# Side-chain changes in a minibinder designed against a bacterial metal-chelating domain protein

The target is a bacterial zinc- or iron-chelating domain-containing protein, and the sequence used may be a single domain of it. The site centres on a β-strand, flanked by a charged patch and by a C-terminal loop rich in proline and other nonpolar residues. All structures and binding outcomes here come from computed predictions, with nothing measured.

Target sequence: MEGYRETDMCVRCGGKCCQLQPGHCLPSEFGSEEAVMDALNSGRYGVILLLDSDIRARVLRPHYKKRDQRVGCIFHQANGCELPWEDRPYGCRMLRPRERDGEHCKPEGISISEAARMWERSGYLPPMPYLGFE

Starting 68-residue minibinder: MHLTIIVKVPDEKKAEKALEILKKYVKEGLLKQFGLVDVYIYYKDKNGKTVEIAMFPNANTIKIKVKN

Here is the predicted structure of the unmutated complex.
């Protein structure tokens, strides 16, 4: 399975990446509309719709821990992520761990825009009307 | 089901228009299949600071914060 395992730095930091924002999922992580609906109905995953001047992207990812501040991941525990590594979102697994304090973990792999195109092609997400702000 | 809408626009006028449109979509039930909808609109003010307008329709609440 593609991605980066936790390092000694990750163990020491206690999952600072989980304290910021949840990573995006890919459709292949669920495999069906039914699996996506189960995740949405669990209350632990949500649909994120990003509307920027150049970007219109819709993906599935874990719910925020601090909803009113859009901060953190619901799966974040005191010692890191509660999910086994193989169950973590693609965006979390493809976050390359930093090697030193003061550095940033580096996102790699499929971008959120590319993931959004995969989600639309999959047909797994609930239907949504066009939301335009032109 | 939970939907989070994140909107980035260049200025306050576009932010106010986006907010008006999203209020209308919620009022008309266009997003009712999502039991929980949150909206966050970001724009830059005259001083270059980021402003966040957060709308929580399920709690009938709008909050505005200047971000650093």
């Amino acid at each position: 399975m593609e991605g980066y395992r936790e390092t000694d730095m990750c163990v020491r930091c206690g999952g600072k990446c989980c304290q910021l924002q949840p990573g995006h999922c890919l459709p292949s992580e669920f495999g069906s509309e039914e699996a996506v609906m189960d995740a949405l109905n669990s209350g632990r995953y949500g649909v994120i719709l990003l509307l920027d001047s150049d970007i219109r992207a819709r993906v599935l990812r874990p719910h925020y821990k601090k909803r009113d501040q859009r901060v953190g991941c619901i799966f974040h525990q005191a010692n890191g992520c509660e999910l086994p590594w193989e169950d973590r979102p693609y965006g979390c697994r493809m976050l390359r761990p930093r090697e030193r304090d003061g550095e940033h973990c580096k996102p790699e792999g499929i971008s959120i825009s590319e993931a959004a195109r995969m989600w639309e092609r999959s047909g797994y997400l609930p239907p949504m009307p066009y939301l335009g702000f032109e | 089901m939970h939907l989070t809408i994140i909107v980035k626009v260049p200025d306050e006028k576009k932010a106010e228009k986006a907010l008006e449109i999203l209020k209308k979509y919620v009022k008309e039930g266009l997003l009712k299949q999502f039991g929980l909808v949150d909206v966050y609109i970001y724009y830059k003010d005259k001083n270059g600071k980021t402003v966040e307008i957060a709308m929580f329709p399920n709690a009938n609440t709008i909050k505005i914060k200047v971000k650093n």

In the starting model, binder strand 1 pairs with the backbone of target Val47, Leu49 and Leu51. Binder helices 1 and 2 meet the target loop from Pro126 to Phe133, while strands 2 and 3 face target Arg67, Asp68 and Arg70. Each variant is made from, and compared with, the reference: the best design so far, initially the starting one.

## Helix 2 and the paired strand

F34Y, in helix 2, is predicted to be neutral. Binder Phe34 rests against target Pro126. Tyrosine keeps that contact, reaches target Val47 and Met128, and hydrogen-bonds to target Arg58 and the Pro126 backbone. The cost of removing water from the hydroxyl may offset these additions. The change is not carried forward.

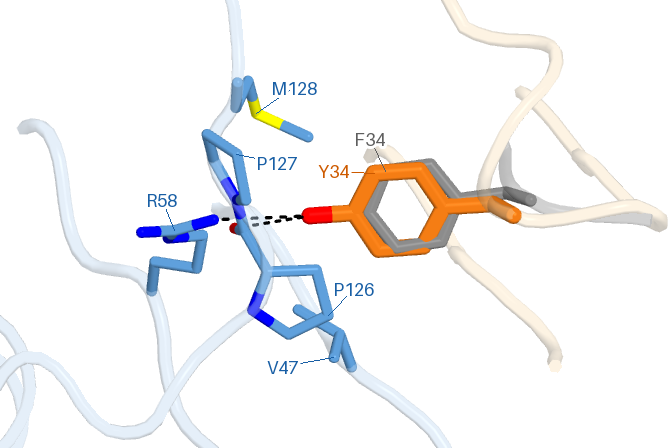
F34Y beside target Val47, Arg58, Pro126 and Met128, with the old side chain in gray, the new one in orange and target residues in blue. Throughout, dashed lines are the polar contacts of just the one model drawn; the text follows the consensus of the predictions, so the two can differ.

The variant I5F/I6F/I21H ranks far worse. In the reference, strand 1 residue Ile5 touches target Leu49, its neighbour Ile6 touches target Leu50 and Arg70, and Ile21 of helix 1 meets target Phe133. The variant cannot be placed reliably on the target. The phenylalanines may crowd the strand pair, and histidine is a more polar partner for Phe133, but the effects cannot be separated.

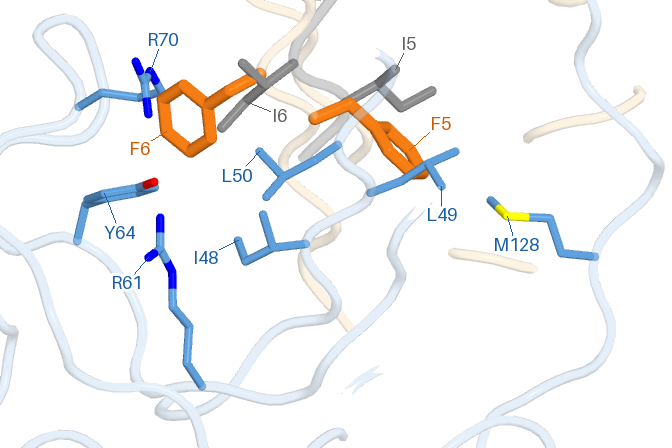
I5F and I6F, laid onto the reference pose, near target Ile48, Leu49, Leu50, Arg70 and Met128.

With T4K, predicted affinity falls sharply. Binder Thr4, midway along strand 1, makes backbone hydrogen bonds to target Val47 and Leu49 and lies against Ile48. No dependable binding mode emerges with lysine. A short, β-branched residue favors strand geometry, whereas a long cation probably fits poorly beside a nonpolar residue and near the target's arginines.

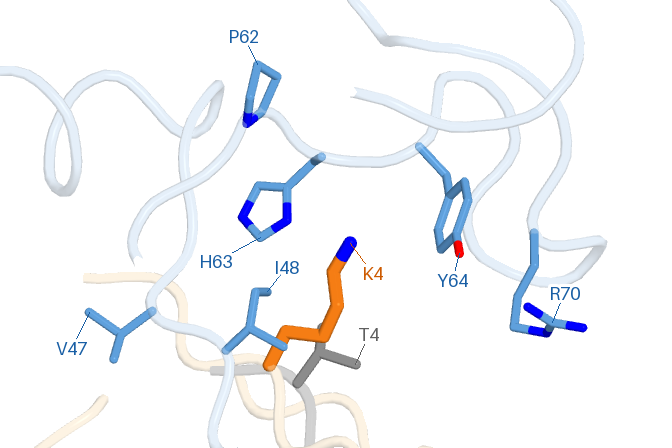
T4K with target Val47, Ile48, His63, Tyr64 and Arg70.

I6M is predicted to destabilize the complex. Methionine preserves the isoleucine's backbone bonds to target Leu49 and Leu51 and its contacts with Leu50 and Arg70, and adds target Ile48. Elsewhere, binder Tyr42 loses its hold on target Arg70, which now pairs with binder Glu52 and lies near the like-charged Lys67. Binder Asp38 also loses its packing against target Arg67. The flexible side chain may therefore disturb its surroundings despite fitting locally.

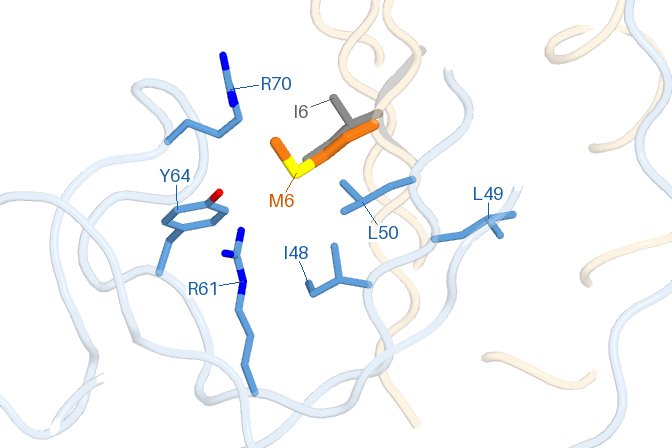
I6M among target Ile48, Leu49, Leu50 and Arg70.

## Side chains around the strand pair

Computed binding goes down with Y40L, in strand 2. Binder Tyr40 lies along target Arg70 and hydrogen-bonds to the backbone of target Arg67. Leucine still touches Arg70 but has no hydroxyl for that bond, and binder Ile6 and Tyr42 both lose contact with Arg70. As with I6M, the cost may reflect a wider loosening around this arginine.

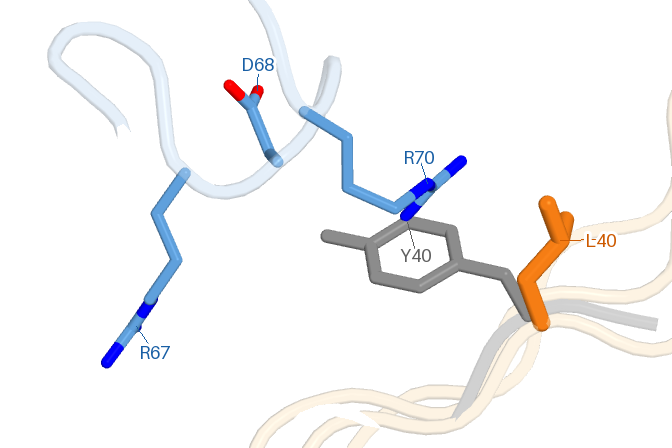
Y40L facing target Arg67, Asp68 and Arg70.

M1N is predicted to be strongly deleterious. At the start of strand 1, binder Met1 nestles against Met37 and Leu40 of a target helix. Asparagine is shorter and polar, so it is unlikely to cover this greasy patch as well, although the variant's placement is too uncertain to confirm that.

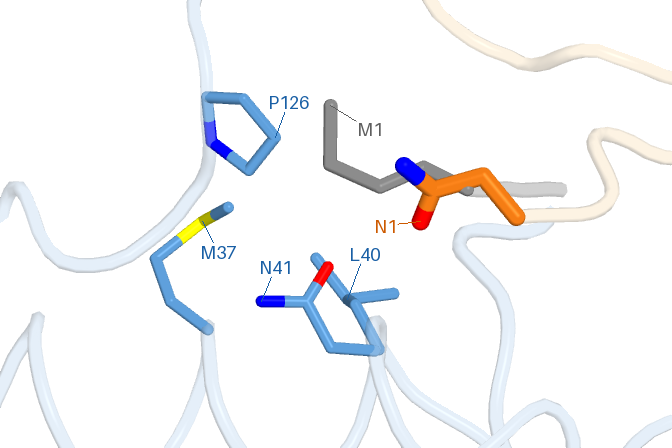
M1N next to target Met37, Leu40, Asn41 and Pro126.

F34V ranks far below the reference. It removes the helix 2 ring that leans on target Pro126, and the model no longer settles on a bound arrangement. Valine has less reach and suits helices poorly. Since tyrosine is tolerated here, an aromatic ring appears to be the useful feature.

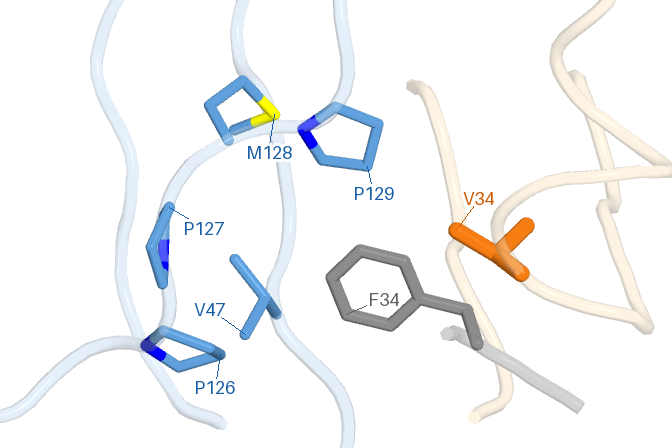
F34V with target Val47 and the loop from Pro126 to Pro129.

Predicted affinity drops steeply with L22E. Binder Leu22 joins Ala18 and Ile21 in a nonpolar face of helix 1 that receives target Phe133. The glutamate variant gives no trustworthy complex, plausibly because a carboxylate would have to shed water there without a compensating partner.

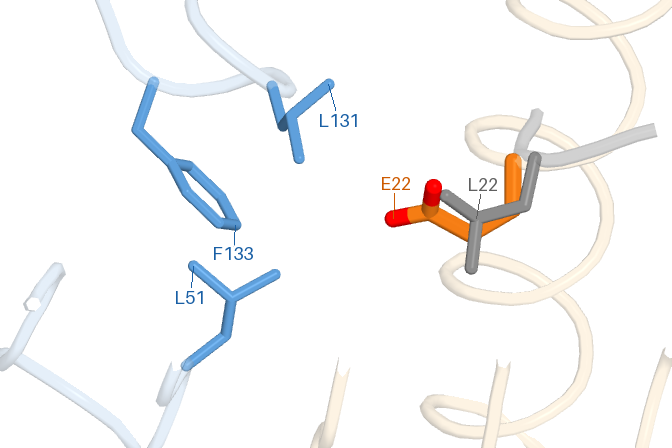
L22E near target Leu51, Leu131 and Phe133.

Together, M1A/F34L/D38E are predicted to destabilize the complex severely. They shorten the side chain covering target Met37 and Leu40, remove the ring beside target Pro126, and lengthen the strand 2 acid that forms a salt bridge with target Arg67. The new contacts cannot be read with confidence. Lost nonpolar packing would agree with M1N and F34V, but no single change can be blamed.

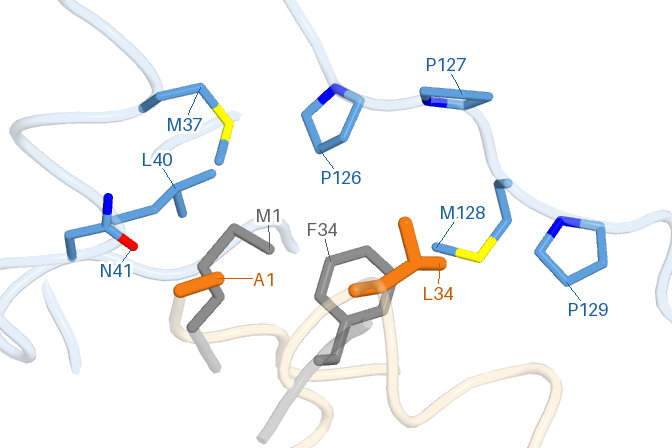
M1A and F34L with target Met37, Leu40, Pro126 and Met128.

## The binder's sheet and helix 1

F56R, in strand 3, ranks much worse. Binder Phe56 sits against target Asp68, so arginine might seem to offer a salt bridge, yet no well-defined complex results. Repulsion from the adjacent target Arg67, or loss of the flat ring, could be responsible.

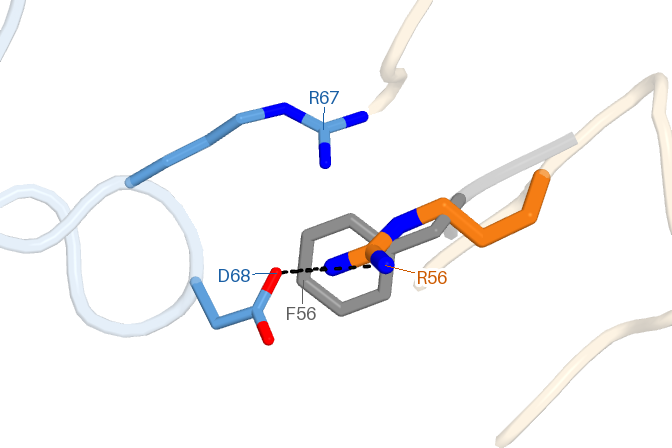
F56R opposite target Arg67 and Asp68.

With A18E, computed binding goes far down. Binder Ala18 touches target Phe133, whereas glutamate finds no consistent partner. Binder Val7 and Ile21 also lose Phe133, and binder Phe34 loses target Pro126. A larger, charged residue seems to dislodge the target loop, which fits the result for L22E on the same helix face.

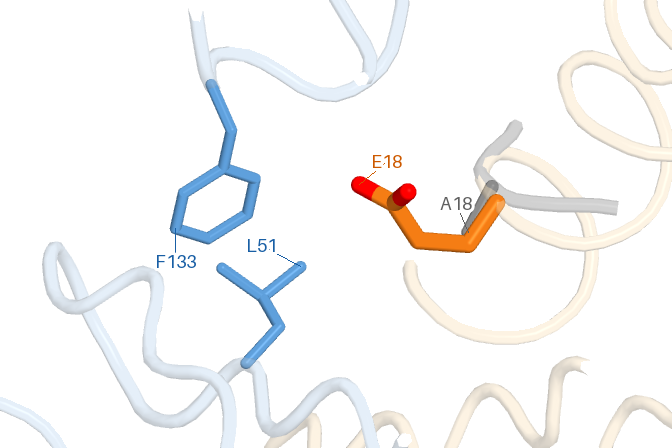
A18E beside target Leu51 and Phe133.

The combination L3M/I6F/Y40H is predicted to be highly deleterious. In the reference, binder Leu3 contacts target Val47 and Met128, while binder Ile6 and Tyr40 both touch target Arg70. The variant's position on the target is unresolved. Other replacements at binder positions 6 and 40 also rank worse, making both plausible contributors, and the effect of L3M alone is unknown.

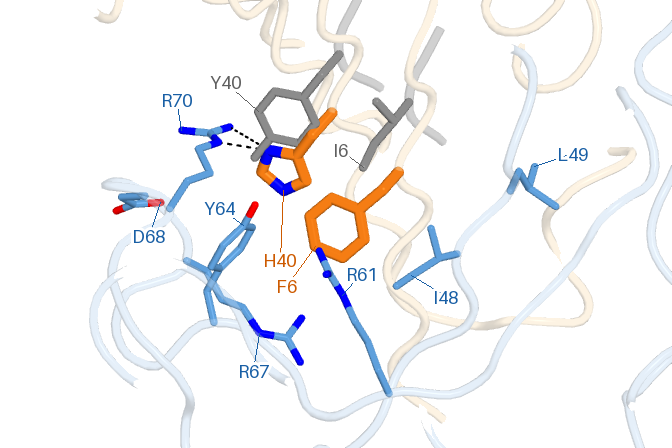
I6F and Y40H with target Ile48, Tyr64, Arg67, Asp68 and Arg70.

For T4L/I6Y/D38G, predicted affinity falls a long way. Larger side chains replace the β-branched residues facing target Ile48 and Leu50, and glycine removes the charge that pairs with target Arg67. Crowding, a lost salt bridge and a floppier strand 2 are all possible causes, and there is no reliable structure to distinguish them.

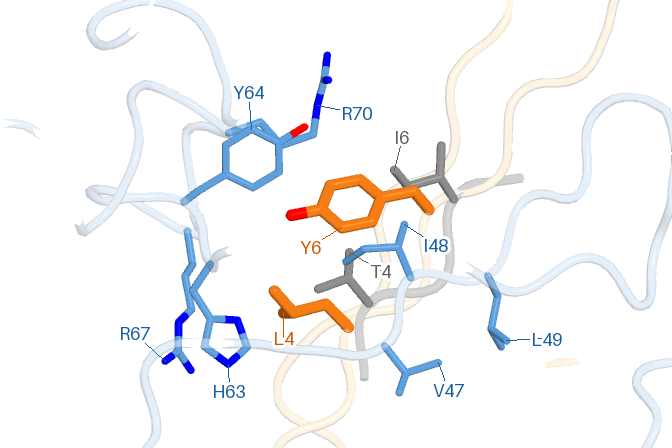
T4L and I6Y near target Val47, Ile48, Leu49, Arg67 and Arg70.

F56Y ranks better and becomes the reference. Where phenylalanine lies against target Asp68, tyrosine only grazes target Arg67 and Asp68. Binder Glu52 gains a salt bridge to target Arg70, although binder Lys67 also approaches that positive charge. Binder Ile6 loses Arg70, and binder Tyr40 loses its bond to the Arg67 backbone. These mixed shifts do not clearly explain the gain. One inference is that tyrosine keeps the ring that arginine lacks while offering a polar tip to a charged surface.

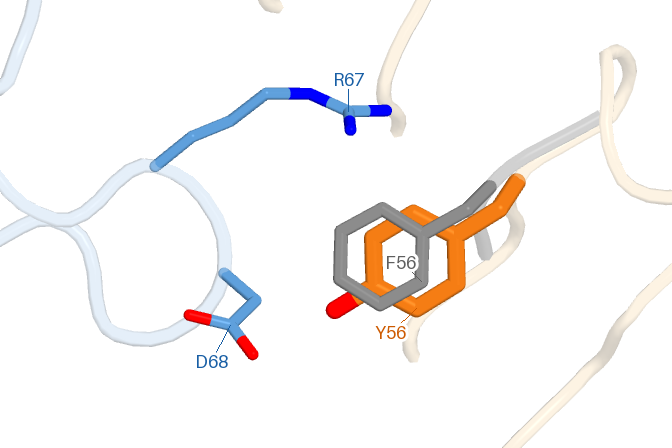
F56Y opposite target Arg67 and Asp68.

## The face that meets the target's C-terminal loop

Added to F56Y, Q33I/F34Y/P57A is predicted to stabilize the complex, and all three changes are carried forward. Binder Gln33 hydrogen-bonds to the backbone of target Pro127, and isoleucine trades that bond for nonpolar contact with the same proline. Binder Tyr34 keeps the phenylalanine's contacts with target Val47 and Pro126 and again bonds to Arg58 and the Pro126 backbone. Position 57, in strand 3, has no lasting target contact as either residue.

Elsewhere, binder Leu3 picks up target Met128 and binder Leu22 picks up target Leu131, suggesting a closer fit to the loop. F34Y alone is neutral in the starting design, so the gain may come from the other changes or from the combination.

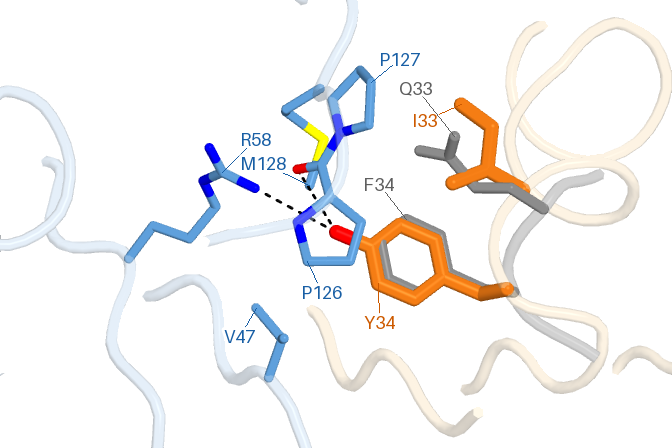
Q33I and F34Y with target Val47, Arg58, Pro126 and Pro127.

I5F on its own ranks far worse than this reference. Binder Ile5 contacts target Leu49, but phenylalanine meets Met128 instead, and the binder moves on the target. Binder Met1 and Thr4 gain contacts with target Asn41 and His63, respectively, while binder Leu3 loses Met128. The backbone bonds from binder His2 to target Val47 and from binder Thr4 to target Leu49 break. The ring appears too bulky to leave the strand pair intact.

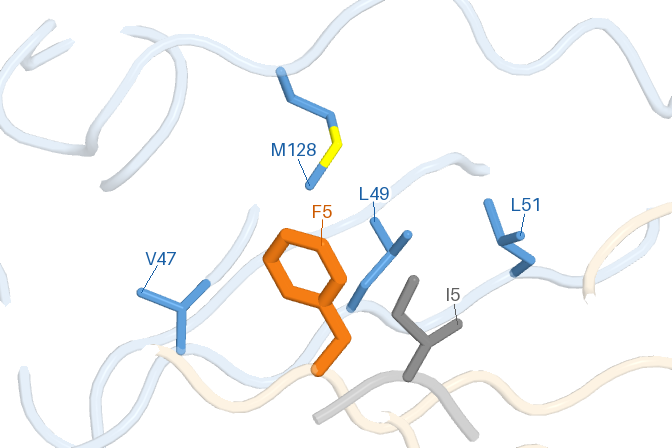
I5F among target Val47, Leu49, Leu51 and Met128.

Predicted affinity rises with G29P, which joins the reference. Binder Gly29, in helix 2, makes no persistent contact, whereas proline rests against target Pro129. Its ring supplies nonpolar surface, and its restricted backbone may also help hold the helix in a shape suited to the loop.

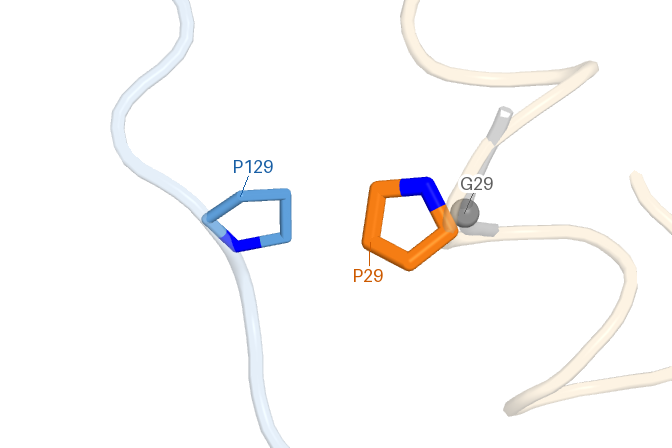
G29P beside target Pro129.

Y25V/Y34F/E52Q is predicted to be deleterious and is not kept. Binder Tyr25, in helix 1, spans target Pro129 and Leu131 and bonds to the Tyr130 backbone, while valine retains only Leu131. Binder Phe34 keeps its nonpolar contacts and adds target Met128, but gives up hydrogen bonds to target Arg58 and the Pro126 and Pro127 backbone. Binder Gln52 loses the glutamate's salt bridge to target Arg70. Gains elsewhere, including a bond from binder His2 to target His63, apparently do not compensate, and the share of each change is unknown.

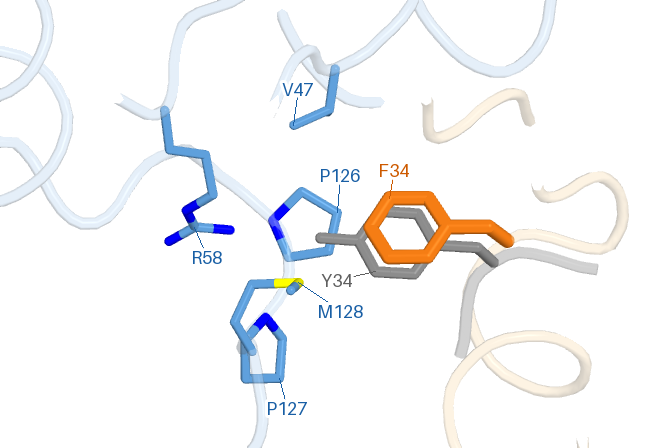
Y34F with target Val47, Arg58, Pro126, Pro127 and Met128.

## The assembled interface

The best design overall is G29P/Q33I/F34Y/F56Y/P57A. It ranks far better than the start, and its interface is predicted with confidence. Strand 1 is unchanged in sequence, helix 2 lines the target loop from Pro126 to Pro129, and in this model binder Tyr56 and Lys67 make a hydrogen bond and a salt bridge, respectively, with target Asp68.

Final sequence: MHLTIIVKVPDEKKAEKALEILKKYVKEPLLKIYGLVDVYIYYKDKNGKTVEIAMYANANTIKIKVKN

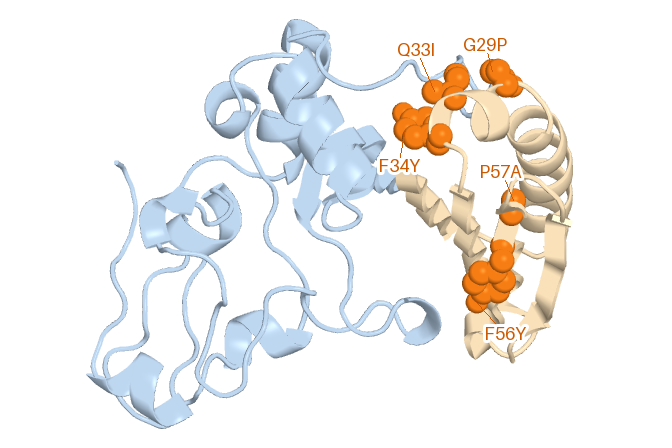
The whole final complex, with the target in pale blue, the binder in pale orange and side chains that differ from the start as orange spheres.

## What this target wants from a binder

The predictions favor a binder strand paired with target Val47, Leu49 and Leu51, carrying compact β-branched side chains at positions 4, 5 and 6 and a long nonpolar one at position 1. Against the target loop, they favor a nonpolar cradle for Phe133, formed by binder Ala18, Ile21 and Leu22, along with proline at 29 and an aromatic ring at 34. Support for binder Tyr25, Ile33, Glu52 and the Tyr34 hydroxyl comes only from combined changes. At the charged patch, tyrosine is the preferred residue of those tried at binder positions 40 and 56, with nearby acids meeting target Arg67 and Arg70.

The predictions disfavor bulky rings in the middle of the paired strand, acids facing target Phe133, positive charges at binder positions 4 and 56, and smaller replacements at 1, 34 and 40. Added contacts are most promising when the strand pairing and loop packing stay intact.